# A minibinder against a Pseudomonas DUF6572 protein

The target was a DUF6572 domain-containing protein from Pseudomonas.

Target sequence: MPLDNPGVIDLVSLSPTANEVIVHIVATEPWGEVQLFQLQEKLKGTVAFTADGQLERDYPEATGKQKAIEIRTDFPTSESVEKFISAARKHWCDPEGVRLSVIVQGSHAI

Starting binder: SDEVVLAEYIIIVPDKKKGEKAYFHLTISRVDGVVEVRVTRRPNPDDPDEDEDEFEFTVTMPPSPDEVDRALSFVIRRLMRDYGEQ

Structure prediction before any mutation:
Amino acid sequence: MPLDNPGVIDLVSLSPTANEVIVHIVATEPWGEVQLFQLQEKLKGTVAFTADGQLERDYPEATGKQKAIEIRTDFPTSESVEKFISAARKHWCDPEGVRLSVIVQGSHAI
Amino acid sequence: SDEVVLAEYIIIVPDKKKGEKAYFHLTISRVDGVVEVRVTRRPNPDDPDEDEDEFEFTVTMPPSPDEVDRALSFVIRRLMRDYGEQ
């Protein structure tokens, strides 16, 4: 669901004490070719959203804050996903001053 | 009880109605040797002094080196489920 809707921002967070706004991308499925394609489209749109002023327009609270994108995934990333994320950081995020991070989250024990 | 606040966040979830957002306050703390994750809903961002945040949930987690990221990820998933695509 979150990755299969690339035109939708999943959610945004702000720290009251830090000067940072984080746009979150949530990935809930094991990584395969479909999920990698969806991530590519979602991340491209999300970086554009952070870089072209739309983030501040839609979220005035973000004005003047450092920008970050965090990919929160339920499953460990594959080598191809890691290579894509590394390339996107270098070619899309760093030039715009946007931090890109991946957070892998395991399931809780029942 | 000895509480140490590890992190705080304001979390903003866009809902299905365009132009509307749900605002939450997240506090991640160490309390009595466990990680306490506390979430309240903020009714109106234009009233920063809103005293009557509504309680949403609390969960405890075992401590770990990545406890803040784990707590944040759990909260994000829970809030997206409950407010993002209902």
């Amino acid at each position: 669901m979150p990755l299969d809707n690339p035109g939708v921002i999943d959610l945004v967070s702000l720290s009251p004490t830090a000067n940072e706004v984080i746009v979150h991308i949530v990935a809930t499925e094991p990584w395969g070719e479909v999920q990698l394609f969806q991530l590519q489209e979602k991340l491209k749109g999300t970086v554009a959203f952070t870089a072209d002023g739309q983030l501040e327009r839609d979220y005035p609270e973000a004005t003047g804050k450092q920008k970050a994108i965090e990919i929160r995934t339920d499953f460990p990333t594959s080598e191809s996903v890691e290579k894509f994320i590394s390339a996107a950081r270098k070619h899309w995020c760093d030039p715009e001053g946007v931090r890109l991070s991946v957070i892998v989250q395991g399931s809780h024990a029942i | 009880s000895d509480e140490v606040v590890l992190a705080e966040y304001i979390i903003i979830v866009p809902d299905k109605k365009k132009g509307e957002k749900a605002y939450f306050h997240l506090t991640i703390s160490r309390v009595d040797g466990v990680v306490e994750v506390r979430v309240t809903r903020r009714p109106n961002p234009d009233d920063p002094d809103e005293d009557e945040d509504e309680f949403e949930f609390t969960v405890t987690m075992p401590p770990s080196p990545d406890e803040v990221d784990r707590a944040l990820s759990f909260v994000i998933r829970r809030l997206m489920r409950d407010y993002g695509e209902q």

All structures and changes in binding were predicted, and none was measured.

## The strand pairing and its flanks

The first candidate was p.Lys21Leu + p.Phe74Tyr. Binder Lys21, on the second strand, hydrogen-bonded to the target's Asp58 backbone and lay against its Tyr59; Phe74, on the binder's helix, had no steady partner. The pair yielded a binder predicted to grip less firmly, so the starting sequence remained the working design. Leu21 kept only the Tyr59 contact and Tyr74 found none, suggesting that the lost hydrogen bond mattered.

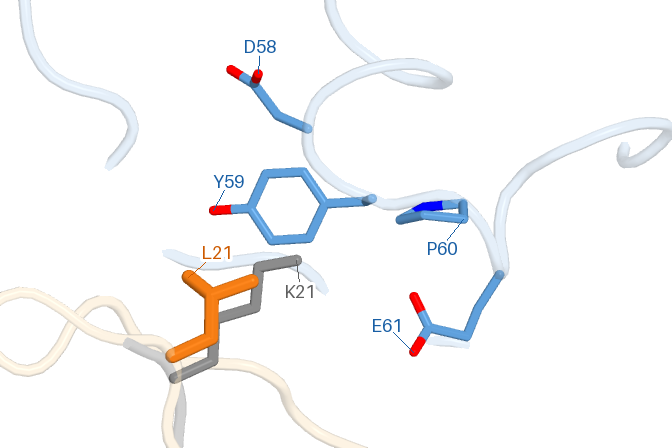
Mutation p.Lys21Leu, with the old side chain gray, the new orange, and target Asp58, Tyr59, Pro60 and Glu61 blue. Only one of the repeated predictions is pictured each time, with dashes for its possible hydrogen bonds; only those that persist from model to model count as bonds in the text.

In p.Tyr23Phe + p.Ile76Leu, the strand tyrosine had hydrogen-bonded to target Glu61, and the helix isoleucine had rested on target Leu11, His24 and Arg72. According to the model, binding likely diminished greatly. Leu76 kept the same partners, but Phe23 scarcely reached Glu61, pointing to the missing hydroxyl, although leucine's shape may have contributed.

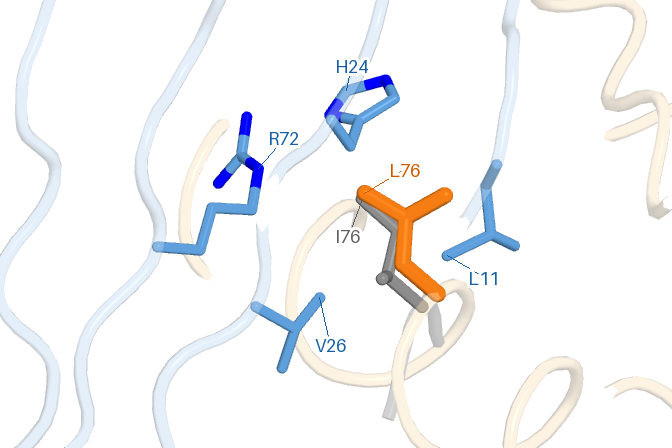
Mutation p.Ile76Leu beside target Leu11, His24, Val26 and Arg72.

Next came p.Ile12Met + p.Arg77Gln. On the binder's first strand, Ile12 paired with the backbone of target Val12 and touched target Tyr59; on its helix, Arg77 met target Thr28 and formed a salt bridge with target Asp74. The prediction was reduced binding. Met12 kept the pairing and added contacts, while Gln77 lost the bridge. Losing isoleucine's strand-favoring β-branch was one possible cause.

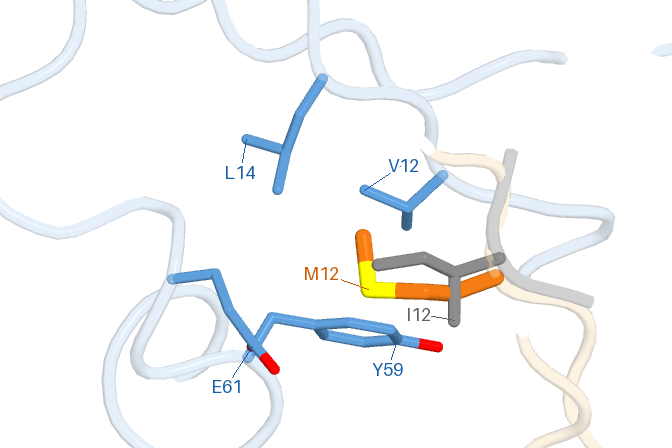
Mutation p.Ile12Met beside target Val12, Leu14 and Tyr59.

## Around target Asp10

Candidate p.Leu72Asn + p.Met80Arg altered helix residues that lay, respectively, against target Arg72 and against target Pro2, Asp10, Leu11 and Val26. Relative to the working design, computed binding persisted essentially unchanged. Arg80 added a salt bridge to Asp10 while Asn72 nearly let go of Arg72, so the effects may have cancelled.

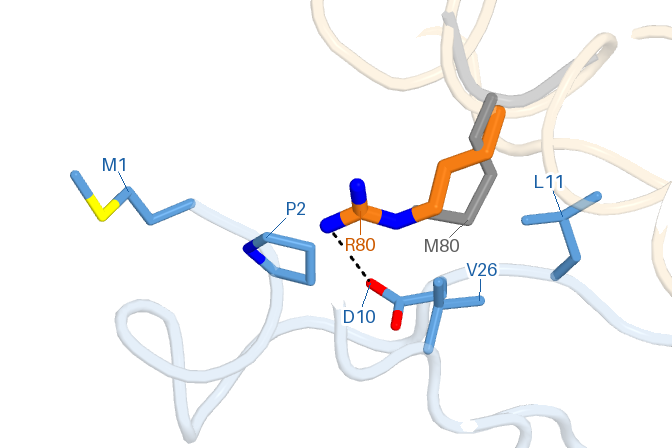
Mutation p.Met80Arg beside target Pro2, Asp10, Leu11 and Val26.

In p.Pro14Arg + p.Met80Arg, both original residues touched target Asp10 and Leu11. The predicted call was no change. Arg14 made a backbone hydrogen bond to Asp10, whose salt bridge went to binder Lys16 instead of Arg80. Extra positive charge here was apparently insufficient.

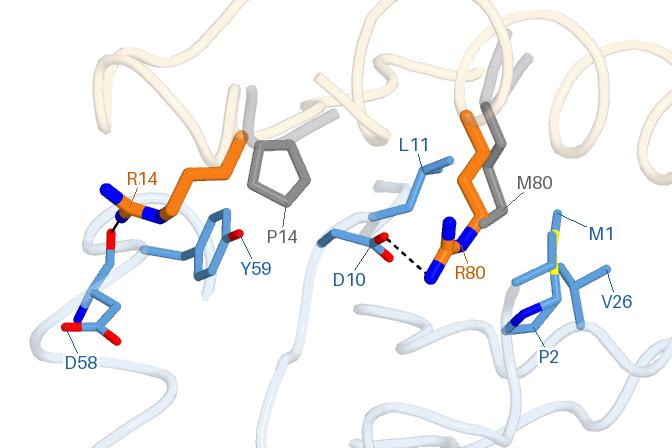
Mutations p.Pro14Arg + p.Met80Arg near target Asp10, Leu11 and Tyr59.

## The helix across the target's sheet

Candidate p.Arg70Trp + p.Ser73Ala replaced an arginine that grazed target Gln105 and a serine that touched it while hydrogen-bonding to target Arg72. The resulting binder was predicted to grip less firmly. Trp70 reached target Gly106 and His108, which perhaps could not repay the loss of serine's hydrogen bond.

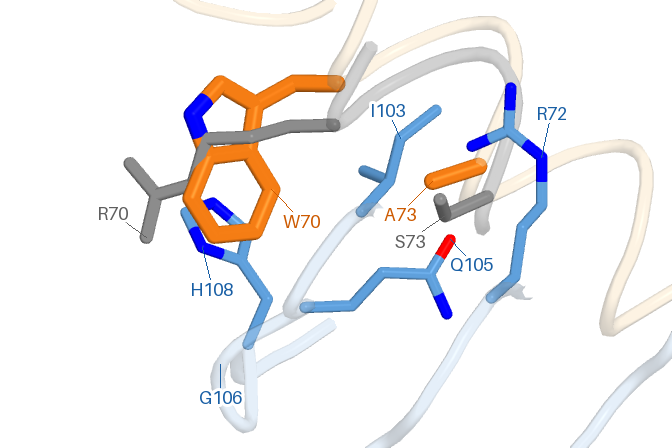
Mutations p.Arg70Trp + p.Ser73Ala near target Arg72, Gln105 and His108.

With p.Pro14Ile + p.Ser73Trp, that serine changed alongside the proline lying on target Asp10 and Leu11. The model suggested no likely effect on binding. Ile14 lost those contacts, whereas Trp73 spread over target Val26, Arg72 and Gln105 and hydrogen-bonded to target Asp74, plausibly compensating.

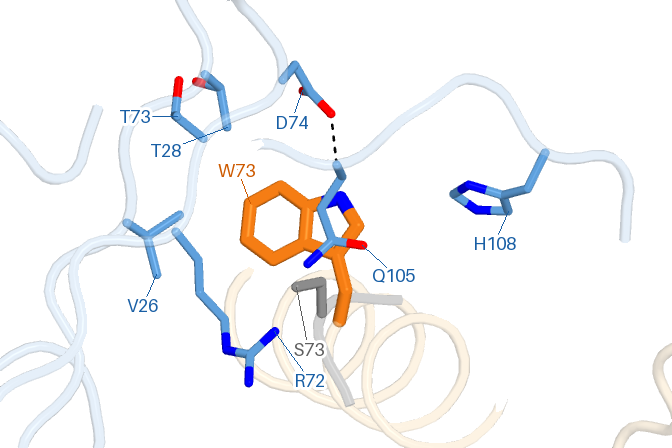
Mutation p.Ser73Trp beside target Val26, Arg72, Asp74 and Gln105.

Candidate p.Leu72Ala + p.Ser73Gln changed neighbors that both engaged target Arg72. Weaker binding was predicted. Ala72 had no lasting contact and Gln73 touched only target Gln105, so releasing Arg72 was a likely cause.

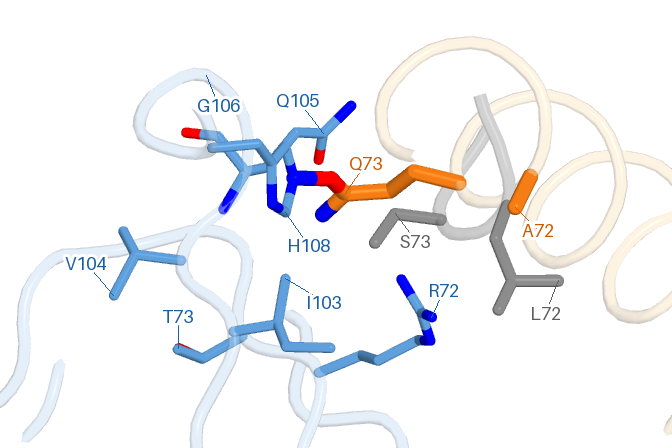
Mutations p.Leu72Ala + p.Ser73Gln near target Arg72, Ile103 and Gln105.

In p.Tyr23Leu + p.Phe74Trp, the tyrosine had bonded to target Glu61, while the phenylalanine had no regular partner. Computed binding deteriorated sharply. Trp74 found target Ile110, but Leu23 made no steady contact, again implicating the lost hydrogen bond.

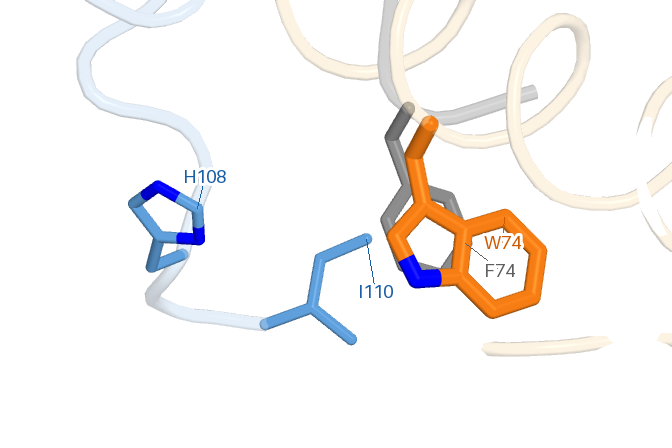
Mutation p.Phe74Trp beside target His108 and Ile110.

## Around target Leu11 and His24

Candidate p.Ile76Val + p.Met80Arg, still made from the starting sequence, changed helix residues that shared target Leu11. The predicted call was no change. The smaller Val76 retained isoleucine's partners, while Arg80 traded methionine's nonpolar contacts for a salt bridge to target Asp10, possibly an even exchange.

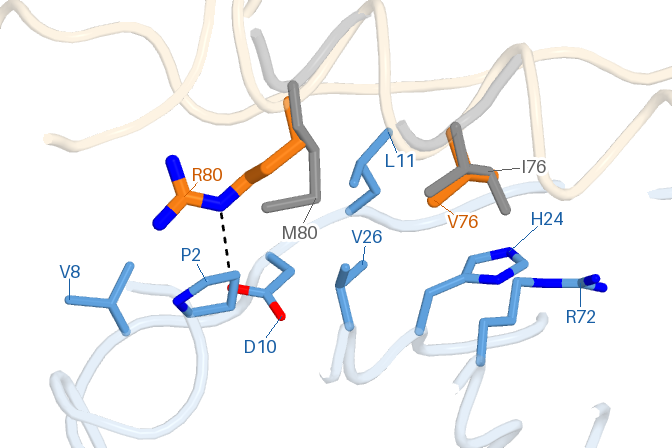
Mutations p.Ile76Val + p.Met80Arg near target Asp10, Leu11 and His24.

In p.Ile11Leu + p.Ile76Val, both isoleucines touched target Leu11, from strand and helix respectively. The pair yielded a binder expected to grip more firmly, and it became the working design. Binder Leu11 also reached target Ser13, and binder Leu72 met target His24 as Val76 left it. Since valine had brought no evident gain in the previous pairing, Leu11 or the combined repacking was probably responsible.

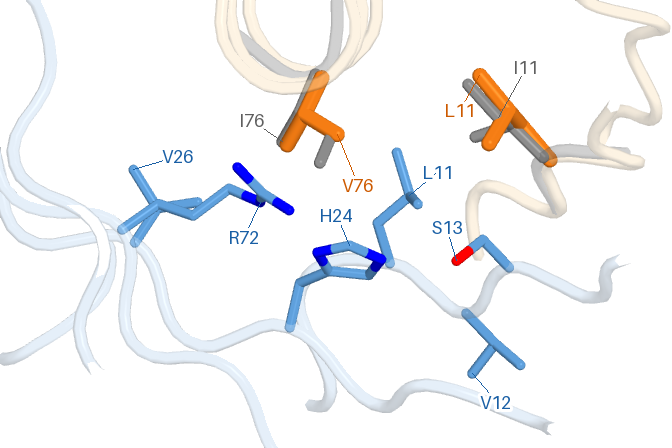
Mutations p.Ile11Leu + p.Ile76Val near target Leu11, Ser13 and His24.

Candidate p.Ile12Leu + p.Leu72Trp altered the residue paired with target Val12 and the one now resting on target His24 and Arg72. By the model's account, binding likely fell steeply. Both replacements added contacts, yet binder Leu11 lost target Leu11. Tryptophan may have crowded the interface, and Leu12, like methionine earlier, lacked a β-branch.

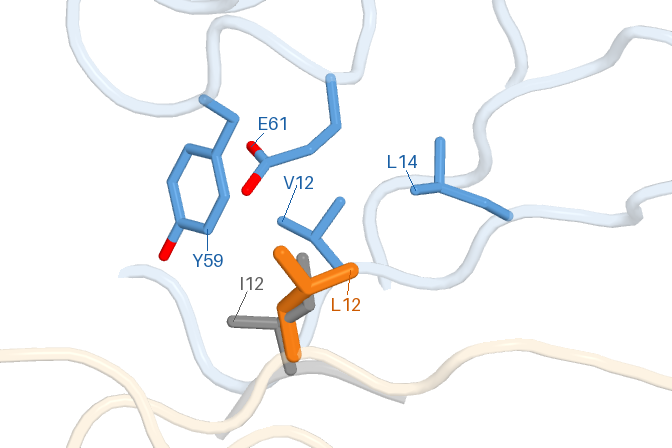
Mutation p.Ile12Leu beside target Val12, Leu14 and Tyr59.

## The acidic rim

In p.Tyr23Arg + p.Arg77Leu, the original residues engaged target Glu61 and Asp74, respectively. The prediction was reduced binding. Arg23 formed a salt bridge with Glu61, and Leu77 exchanged the Asp74 bridge for contact with target Val26. Charge pairing may have been an imperfect substitute for tyrosine, though neither mutation was isolated.

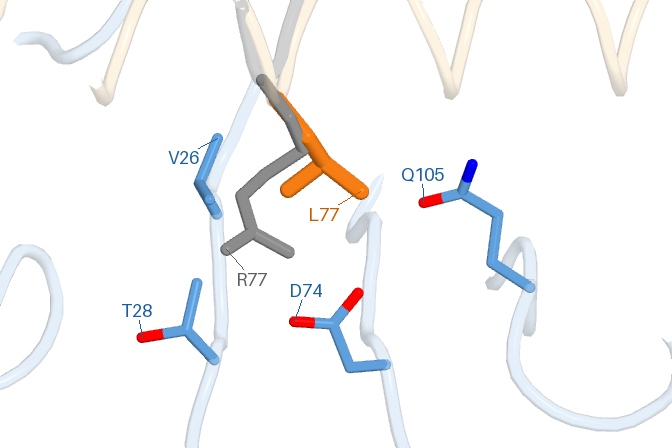
Mutation p.Arg77Leu beside target Val26, Thr28 and Asp74.

Candidate p.Lys21Leu + p.Asp46His changed the lysine bonded to target Asp58 and a loop aspartate without a steady partner. Modelled binding stayed about level, and the working design was kept. Leu21 again lost its hydrogen bond, but His46 touched target Pro60 and hydrogen-bonded to target Glu61, perhaps making up the difference.

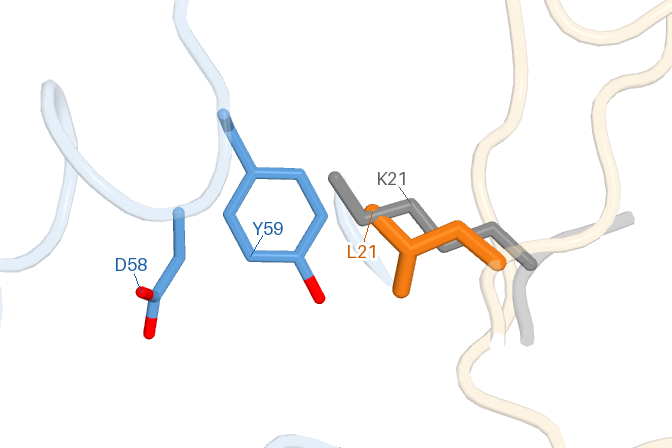
Mutation p.Lys21Leu beside target Asp58 and Tyr59.

In p.Arg77Ile + p.Met80Arg, the arginine had bridged to target Asp74 and the methionine had covered target Pro2, Asp10 and Val26. The predicted call was a gain, and both mutations joined the working design. Ile77 only brushed the target, whereas Arg80 kept methionine's partners and added the Asp10 salt bridge; binder Val76 also regained target His24. Earlier pairs containing Arg80 had been neutral, so any benefit from it seemed to depend on its surroundings.

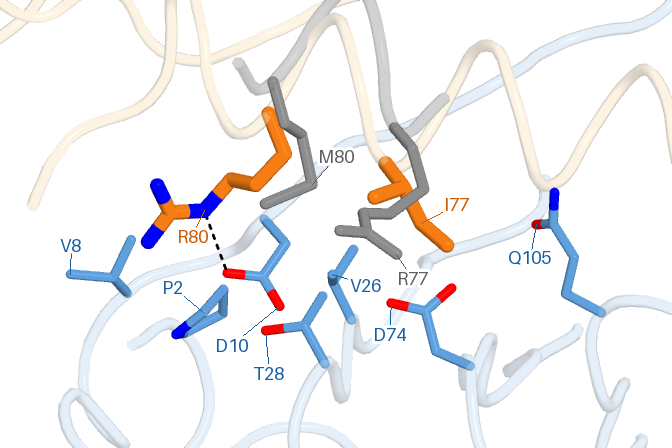
Mutations p.Arg77Ile + p.Met80Arg near target Asp10, Val26 and Asp74.

## Periphery and center

Candidate p.Glu50Asp + p.Phe74Tyr changed loop and helix residues that lacked steady target contacts. It was predicted to grip just as firmly and was not retained. Asp50 stayed unengaged, and Tyr74 made a backbone hydrogen bond with target Gln105 that apparently added little.

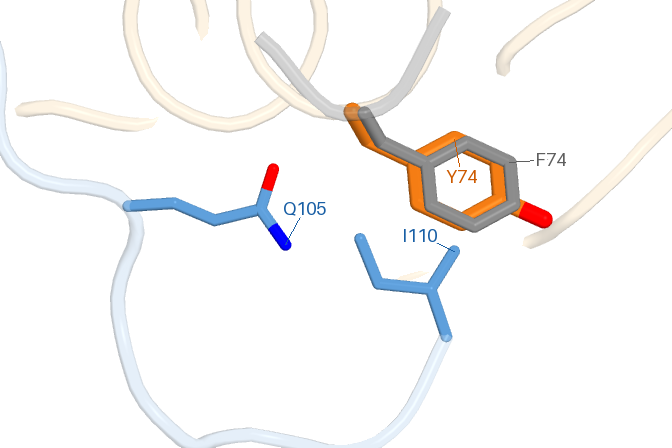
Mutation p.Phe74Tyr beside target Gln105 and Ile110.

Candidate p.Asp46His + p.Phe74Tyr likewise replaced unengaged residues. The model indicated that binding was likely unaffected, and the working design stood. This time His46 found no stable partner and Tyr74 merely grazed target Gln105, suggesting that their earlier bonds were marginal.

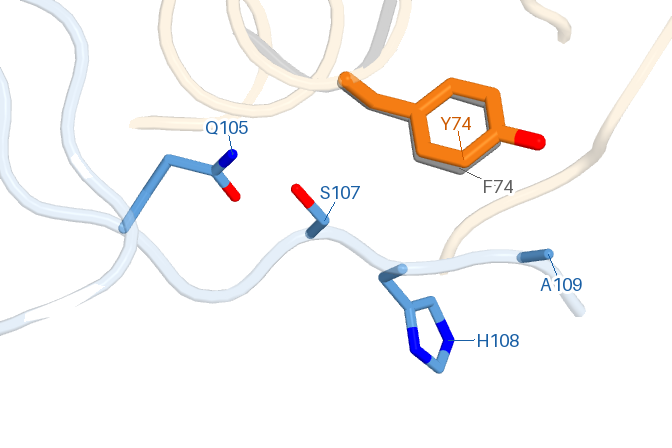
Mutation p.Phe74Tyr beside target Gln105, Ser107 and His108.

In p.Ile10Asn + p.Val76Gln, the isoleucine had paired with the backbone of target Leu14, and the valine had sat on target Leu11, His24 and Arg72. Greatly reduced binding was predicted, and the candidate was dropped. The binder could not be placed reliably, so no contacts could explain the result. Polar amides plausibly suited these hydrophobic positions poorly.

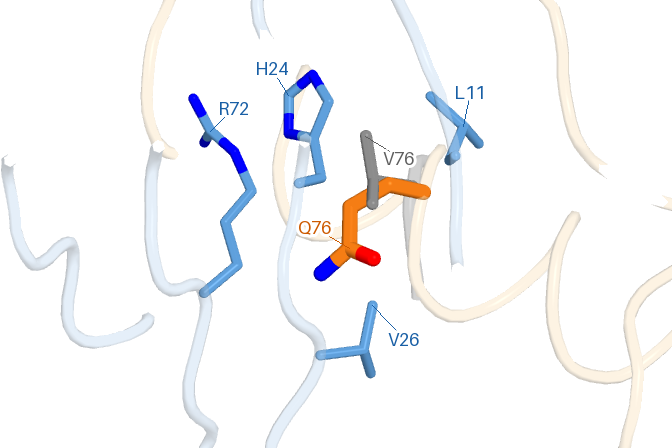
Mutation p.Val76Gln, laid onto the earlier design's pose, beside target Leu11, His24, Val26 and Arg72.

## The interface as a whole

The best design carried p.Ile11Leu + p.Ile76Val + p.Arg77Ile + p.Met80Arg. It was predicted to bind far better than the start, with a confidently modelled interface.

Final binder: SDEVVLAEYILIVPDKKKGEKAYFHLTISRVDGVVEVRVTRRPNPDDPDEDEDEFEFTVTMPPSPDEVDRALSFVVIRLRRDYGEQ

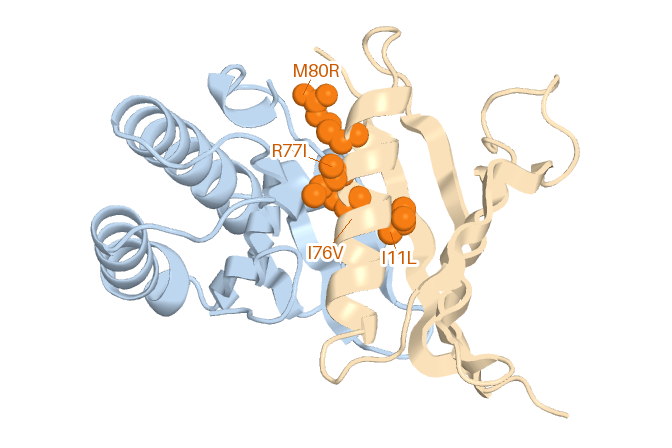
The final complex, with the target pale blue, the binder pale orange and the mutated side chains as orange spheres.

The predictions favored a binder strand paired with target Val12 and Leu14, with isoleucine at binder positions 10 and 12 and leucine between them. Beside it, they favored binder Tyr23 and, less clearly, Lys21 as hydrogen-bond donors to target Glu61 and Asp58.

On the binder's helix, they favored moderately sized hydrophobic residues, Leu72 and Val76, over target His24 and Arg72, along with a residue at 73 that kept a hydrogen bond. Binder Arg80 facing target Asp10 was favored in company with Ile77.

Candidates fared worst in prediction when they put a nonpolar residue at binder position 23, combined Leu12 with bulky Trp72, or made positions 10 and 76 polar. Extra peripheral contacts offered little. Because the mutations came in pairs, each single-position preference remained an inference.